Student: The target is an endonuclease, or possibly one domain of it, from an unclassified member of the Parcubacteria group: MYTVYIIQSVQDNSYYIGQTKNLEKRMAEHNRGLNRSTKSRGPWKLVYQREFSTRKESYKEEQRLKSFKKRSSLERIIHSGVEK

The starting binder is a nanobody: QVQLQESGGGLVQAGGSLRLSCAASGRTFSIEAMAWFRQTPGKEREFVAAIILPDDPTLYADSVKGRLTISRGNAKNTVSLQMNVLKPDDTAVYYCAAVDLSRPFSPDYWGQGTQVTVSS

Folding the sequences together gives this model.
């Protein structure tokens, strides 16, 4: 299973979008400062996750989420994903 | 279901020190981070410092590095903010927050705030 996720910085409310095969381990890495692109803006709160059976599908969704230009578009997805 | 109580605020001269404390009570098992924010009238809350449980990594706003130190307190589910070399710009209401990092839409918990006033 491939998981696309969005995390939100407790410091400044900014978002980070990623994908992983092990969400629990990846979240620990973000919050322990082991990821250079996210270490300075922790703590990170998980706000969205979605699982896919193929890497192709997860990559497509990750790229779609990263393409949003407006914060409100991303926030709409976040709220819809939780209600799924 | 989590209650936070700040203490230790007050009036202090510039260059002085204060130690703030925050105690969490209630259903604290899901709390994965505790943080301090501050707010002046007319401005948004500003991040100050955070500590992530259980391994205790700490994070600081650039404006407070080297002067303010977050640490675990003596009691379980307590954090402290040691505030040294205080400046008038540090005058604010300081809020404690507790955060569940793992569950989407879990509420953040906030204390009532404690006033810190630094006179020149």
């Amino acid at each position: 299973m491939y998981t696309v996720y969005i995390i939100q910085s407790v410091q400044d409310n900014s978002y980070y979008i990623g994908q992983t095969k092990n969400l629990e381990k990846r979240m620990a890495e973000h919050n322990r400062g082991l990821n250079r692109s996210t270490k300075s803006r922790g703590p990170w709160k998980l706000v969205y996750q979605r699982e896919f059976s193929t890497r192709k599908e997860s990559y497509k969704e990750e790229q779609r989420l990263k393409s949003f230009k407006k914060r409100s578009s991303l926030e709409r997805i976040i709220h819809s994903g939780v209600e799924k | 279901q989590v209650q936070l109580q700040e203490s230790g605020g007050g009036l202090v001269q510039a260059g002085g020190s204060l130690r703030l404390s925050c105690a969490a009570s209630g259903r604290t098992f899901s709390i994965e981070a505790m943080a301090w924010f501050r707010q002046t009238p007319g401005k948004e809350r500003e991040f100050v410092a955070a500590i992530i449980l259980p391994d205790d990594p700490t994070l600081y706003a650039d404006s407070v590095k080297g002067r303010l130190t977050i640490s675990r307190g003596n009691a379980k589910n307590t954090v402290s903010l040691q505030m040294n070399v205080l400046k008038p710009d540090d005058t604010a209401v300081y809020y404690c927050a507790a955060v569940d990092l793992s569950r989407p839409f879990s509420p953040d918990y906030w204390g009532q705030g404690t006033q810190v006033t630094v006179s020149s």

Where do they meet?

Tutor: Numbering sequentially along each chain, with no antibody scheme, the site centers on target P43 and the strand from W44 to V47. Binder A33 in CDR1 and A50, I52 and L59 in CDR2 surround that proline, while CDR3 follows the strand. Binder D55 and D108 form salt bridges with target R32 and K45, and framework residues F37 and F47 meet target V10 and Q11. All structures and outcomes here are predictions, with no measurements behind them.

Student: Is F105N likely to make the binder stickier?

Tutor: Yes, likely stickier. The CDR3 phenylalanine rests against target I78, H79 and V82, whereas asparagine finds no lasting contact here, so the contacts don't explain the gain. This variant becomes the current lead, on which further replacements are made.

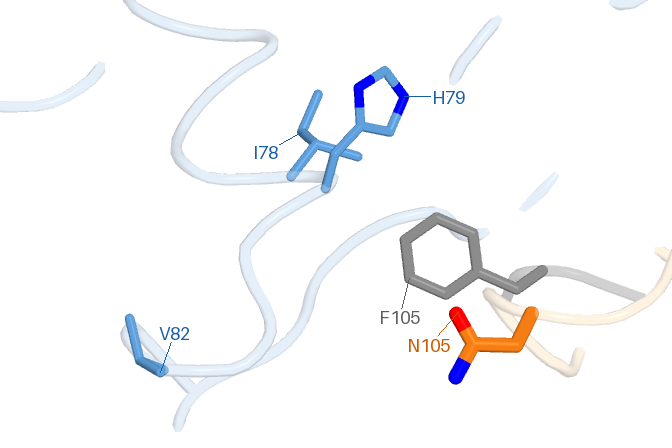
Binder F105N beside target I78, H79 and V82, with the old side chain gray, the new one orange and target residues blue. Here and below, any dashes link polar atoms that lie close in one sampled model; the text follows the consensus of the predictions, so the two can differ.

Student: Is binding lost with L101Q?

Tutor: Yes, predicted binding declines sharply. This CDR3 leucine lies against target P43 and K45, and its backbone hydrogen-bonds to that of target L46. Glutamine bonds to the target's W44 backbone but gives up P43 and L46, and neighboring CDR3 contacts shift. A polar tip seems a poor substitute for nonpolar packing.

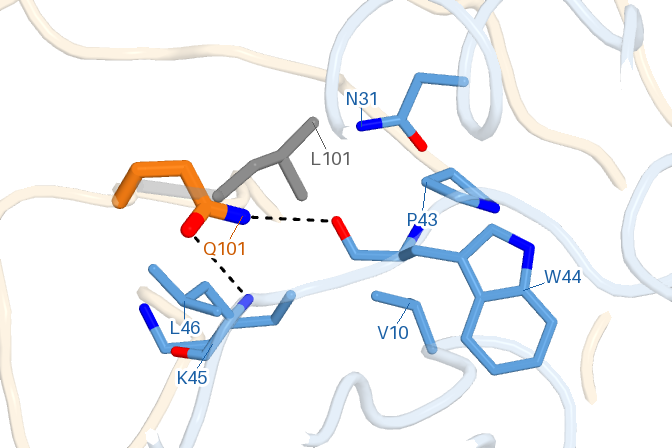
Binder L101Q with target P43, W44, K45 and L46.

Student: How would you tag I52V: better, worse or tie?

Tutor: A predicted tie. The shorter CDR2 side chain loses target N31 but holds P43, suggesting that the N31 contact is dispensable. The current lead keeps isoleucine.

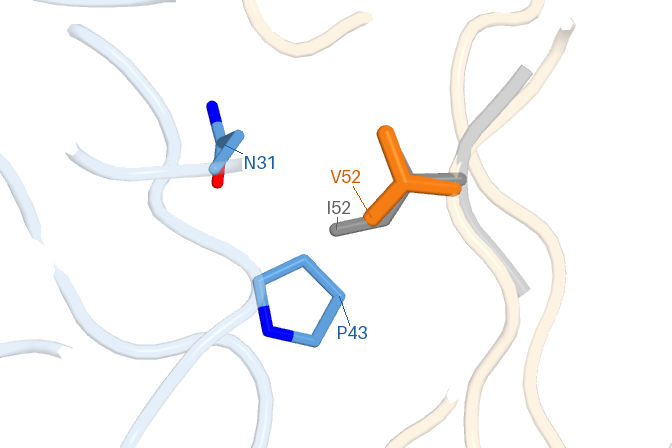
Binder I52V with target N31 and P43.

Student: Say we put D55Q into the binder. Gain, loss or no real change?

Tutor: No real change is expected. The salt bridge to target R32 becomes a hydrogen bond, so a neutral polar partner apparently suffices. Aspartate stays.

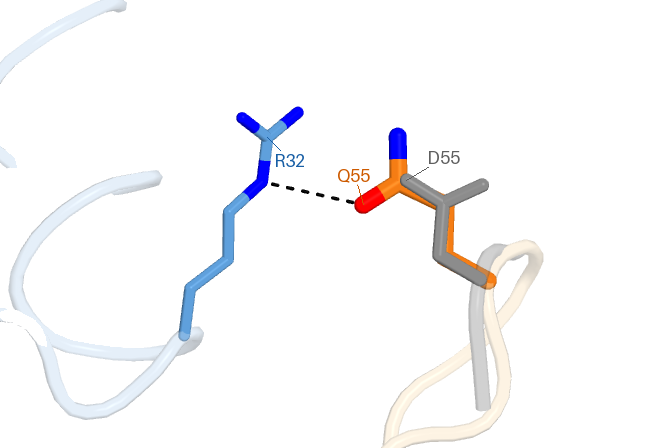
Binder D55Q with target R32.

Student: If we make P57V, do we lose affinity?

Tutor: Yes, predicted affinity falls. This CDR2 proline only grazes target N31, and valine grazes N31 and R32. Such faint contacts don't account for the loss.

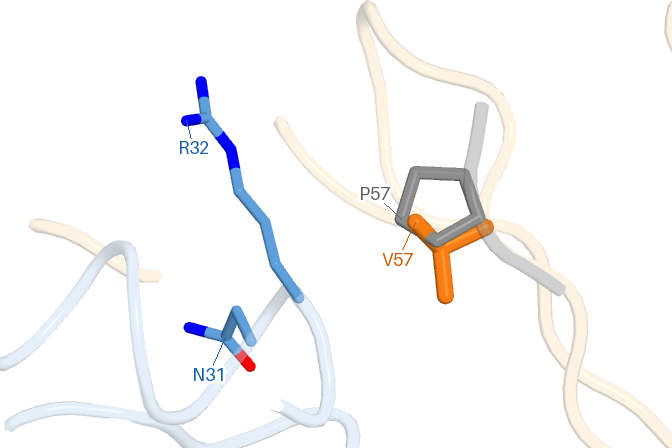
Binder P57V with target N31 and R32.

Student: What's the likely effect of L101W?

Tutor: Likely a loss in binding. Tryptophan keeps leucine's contacts and adds target V10, while binder F47 gains target V10 and P43. However, binder A33, A50 and I52 all come away from P43. The bulky ring may disturb a fit worth more than the added contacts.

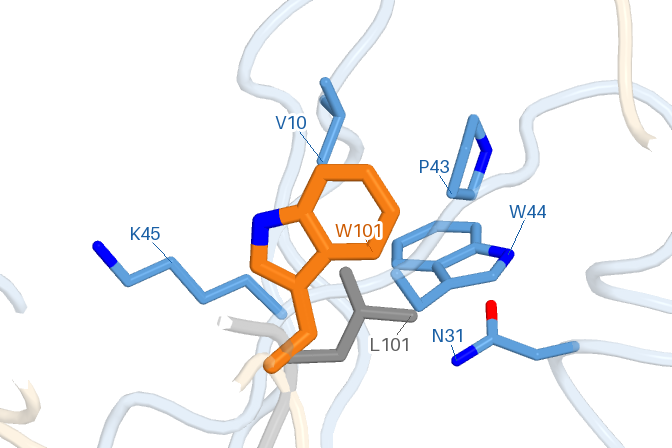
Binder L101W with target V10, P43 and K45.

Student: Is A50Y likely to make the binder stickier?

Tutor: No, likely far less sticky. Tyrosine still meets target P43, adds G42 and hydrogen-bonds to the N31 backbone. But binder A33 and I52 lose target P43, and binder L59 loses G42. Alanine's small size probably lets its neighbors close around the proline.

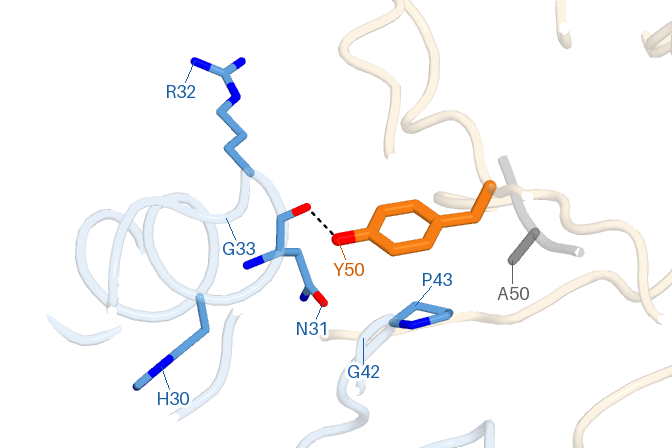
Binder A50Y with target N31, G42 and P43.

Student: Is binding lost with P57T?

Tutor: No, it's predicted to be preserved, and proline stays. Threonine adds a faint touch of target R32 to that of N31, just as valine does. Its hydroxyl may suit this lightly contacted spot better than valine's methyl, but the contacts don't distinguish them.

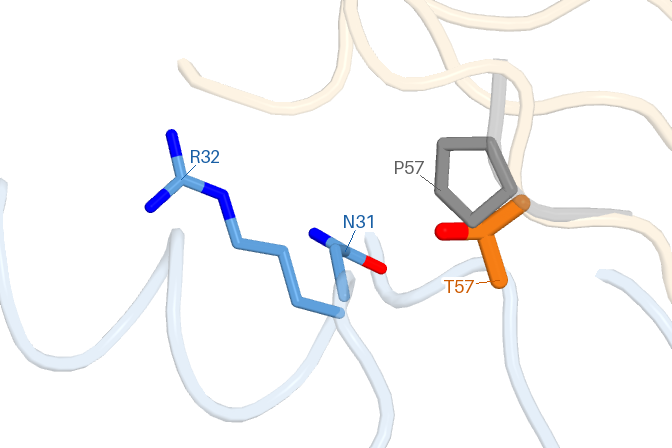
Binder P57T with target N31 and R32.

Student: Better, worse or tie for S106D?

Tutor: Far worse, by prediction. Serine and aspartate both hydrogen-bond to target K45 through the CDR3 backbone, so the contacts leave the drop unexplained. A nearby lysine is no guarantee that an acidic side chain will help.

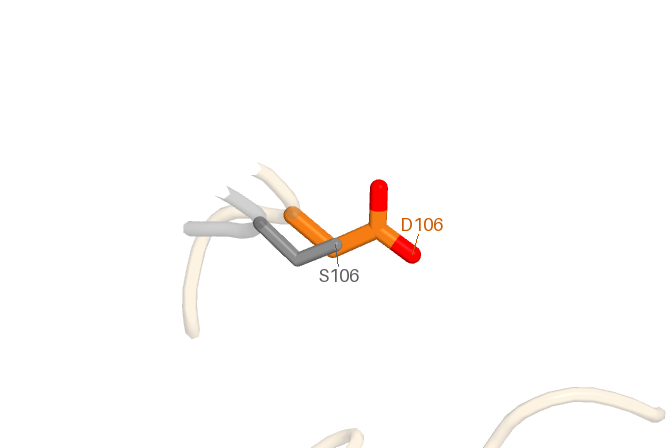
Binder S106D, with no target residue close enough to be drawn.

Student: Say we engineer in L101R. Gain, loss or no real change?

Tutor: A large predicted loss. Where leucine sits against target P43 and K45, the arginine variant has no reliable placement on the target at all. A long, positive side chain plausibly fits badly between a proline and a lysine.

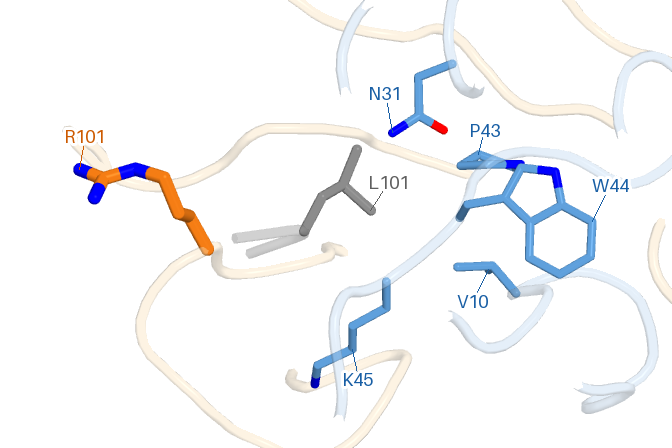
Binder L101R, overlaid on the earlier design's pose, with target P43, W44 and K45.

Student: If we make V99Y, do we lose affinity?

Tutor: No, we're predicted to gain it. This CDR3 valine scarcely reaches target V10 and K45, while tyrosine settles against both. The ring seems to fill spare room, outweighing a lost backbone hydrogen bond from binder S106 to K45. V99Y joins F105N in the current lead.

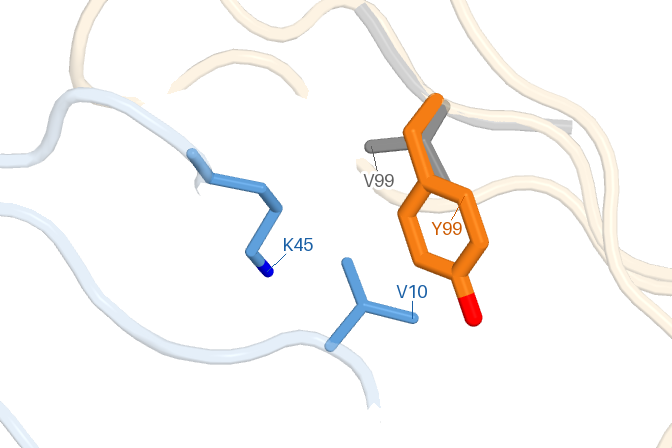
Binder V99Y with target V10 and K45.

Student: What's the likely effect of S30G?

Tutor: Likely no real change. Neither residue at this CDR1 position makes a persistent contact with the target, so there is presumably little to lose. Serine stays.

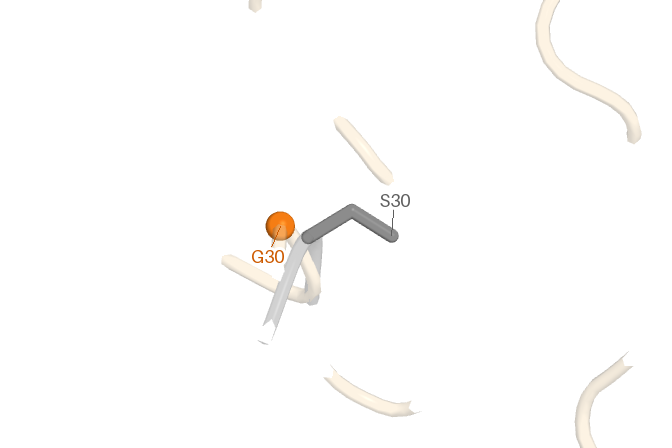
Binder S30G, with no target residue near enough to be shown.

Student: Are Y99M and S102E together likely to make the binder stickier?

Tutor: No, likely less sticky. Methionine keeps target V10 but loses K45. Further along CDR3, serine's light touch on target L46 gives way to glutamate lying against M27. Either replacement, or both, could be responsible.

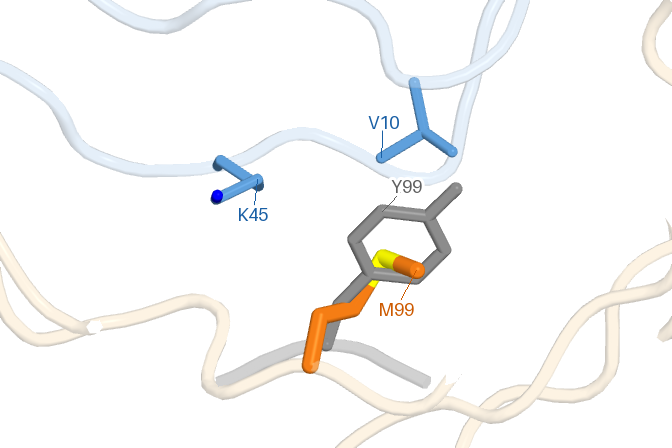
Binder Y99M with target V10 and K45.

Student: Is binding lost with L101D?

Tutor: Yes, predicted binding declines steeply, and no dependable binding arrangement emerges. Aspartate might look like a partner for target K45, but it removes leucine's nonpolar surface against P43 and K45. With both charges faring badly here, that packing probably matters more than charge pairing.

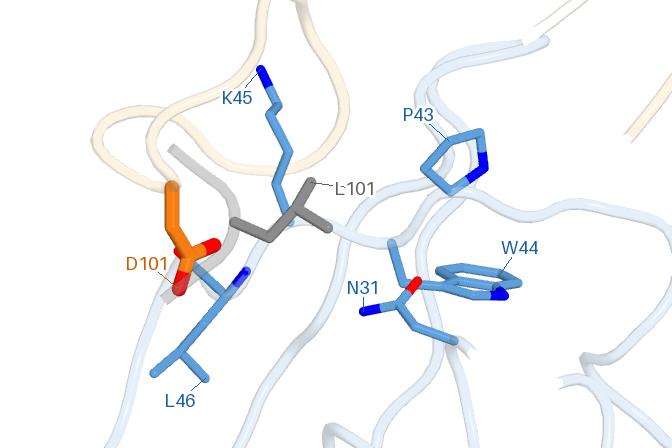
Binder L101D, overlaid on the earlier design's pose, with target P43, K45 and L46.

Student: How would you tag P57Y with D100N: better, worse or tie?

Tutor: Better, by prediction. Where proline only brushes target N31, tyrosine lies against R32 and G33, and binder D55 now nestles against R32 as well. In CDR3, aspartate has no stable contact and asparagine just reaches target K45. The ring offers the more visible explanation, but neither replacement appears alone, so the credit can't be assigned. Both enter the current lead.

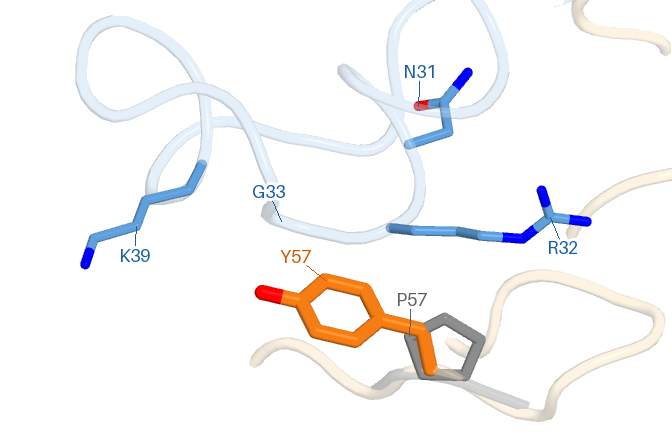
Binder P57Y with target N31, R32, G33 and K39.

Student: Say we combine L59I and Y99R. Gain, loss or no real change?

Tutor: A predicted loss. Isoleucine holds target G42 and P43 but drops S40, while arginine meets V10 as tyrosine does. Among other shifts, binder A33 loses target P43 and binder D108 loses its salt bridge to K45. Arginine might disturb that charge pair, but the two replacements can't be separated.

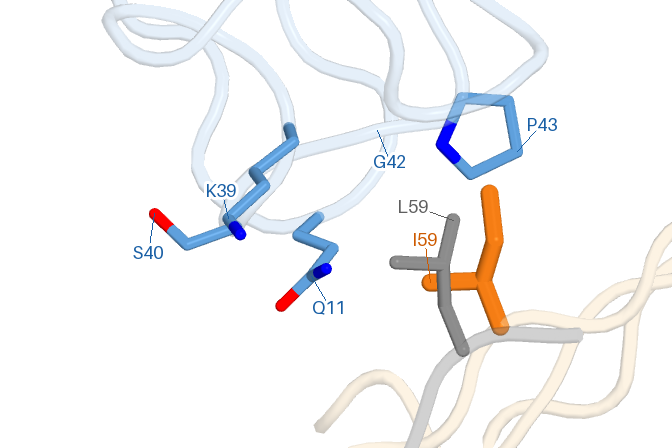
Binder L59I with target S40, G42 and P43.

Student: If we make D55N, do we lose affinity?

Tutor: No, computed affinity is kept. Asparagine stays against target R32 without the salt bridge, binder Y57 gains a hydrogen bond to the target's K39 backbone, and binder L101 reaches target N31. As with glutamine, the charge seems optional. The current lead retains aspartate.

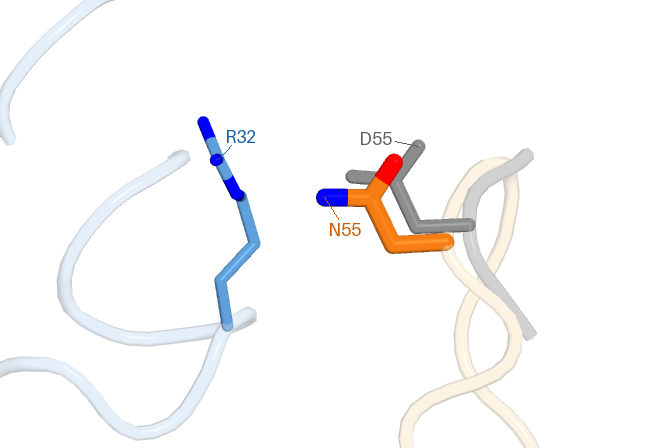
Binder D55N with target R32.

Student: What's the likely effect of L101Y with N105S?

Tutor: Likely a large loss in binding. In the current lead, leucine holds target P43, K45 and L46, and asparagine now rests on V82, but this variant can't be positioned with confidence. The other replacements at binder position 101 make tyrosine the main suspect, though serine may contribute.

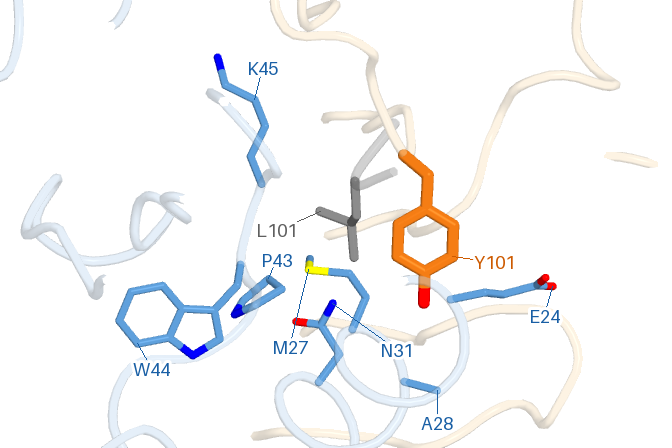
Binder L101Y with target M27, N31, P43 and K45.

Student: Is S102F likely to make the binder stickier?

Tutor: No, likely much less sticky. Serine only skims target L46, yet with phenylalanine the binder's placement becomes uncertain. A large ring beside binder L101 might disrupt how CDR3 lies along the target strand, though there are no reliable contacts to confirm it.

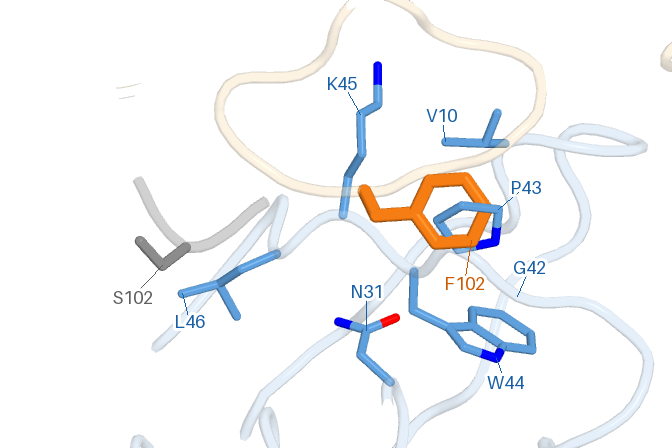
Binder S102F, overlaid on the earlier design's pose, with target P43, W44, K45 and L46.

Student: Which design comes out best overall?

Tutor: The one carrying P57Y, V99Y, D100N and F105N. It is predicted to bind far better than the start, with a confidently modelled interface. Its sequence is: QVQLQESGGGLVQAGGSLRLSCAASGRTFSIEAMAWFRQTPGKEREFVAAIILPDDYTLYADSVKGRLTISRGNAKNTVSLQMNVLKPDDTAVYYCAAYNLSRPNSPDYWGQGTQVTVSS

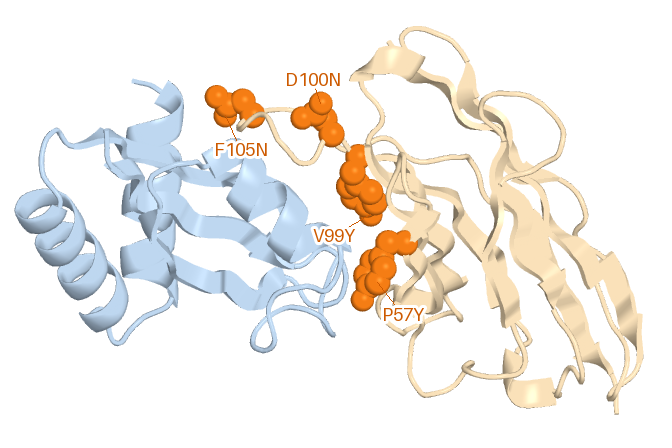
The final complex, with the target pale blue, the binder pale orange and the side chains that differ from the start as orange spheres.

Student: So what does this target want from a binder?

Tutor: The predictions favor a snug, nonpolar fit around target P43, built from binder A33, A50, I52, L59 and L101. Position 50 does much better with alanine than tyrosine, while 52 accepts valine. At 101, leucine beats every polar, charged or aromatic alternative tried, combining moderate size with a backbone hydrogen bond to target L46.

Around that core, they favor tyrosine at binder 99 against target V10, and tyrosine at 57 against target R32 and G33, the latter supported only together with asparagine at 100. Binder 105 prefers asparagine to phenylalanine, and 55 takes either aspartate or a neutral amide. The best design also keeps binder F37 and F47 on target V10 and Q11, and binder D108 paired with target K45, though no variant replaces those residues.

They argue against bulk at binder 50, 101 and 102, charge at 101, valine at 57 and aspartate at 106. Added contacts appear to be a poor trade when they loosen the fit around target P43.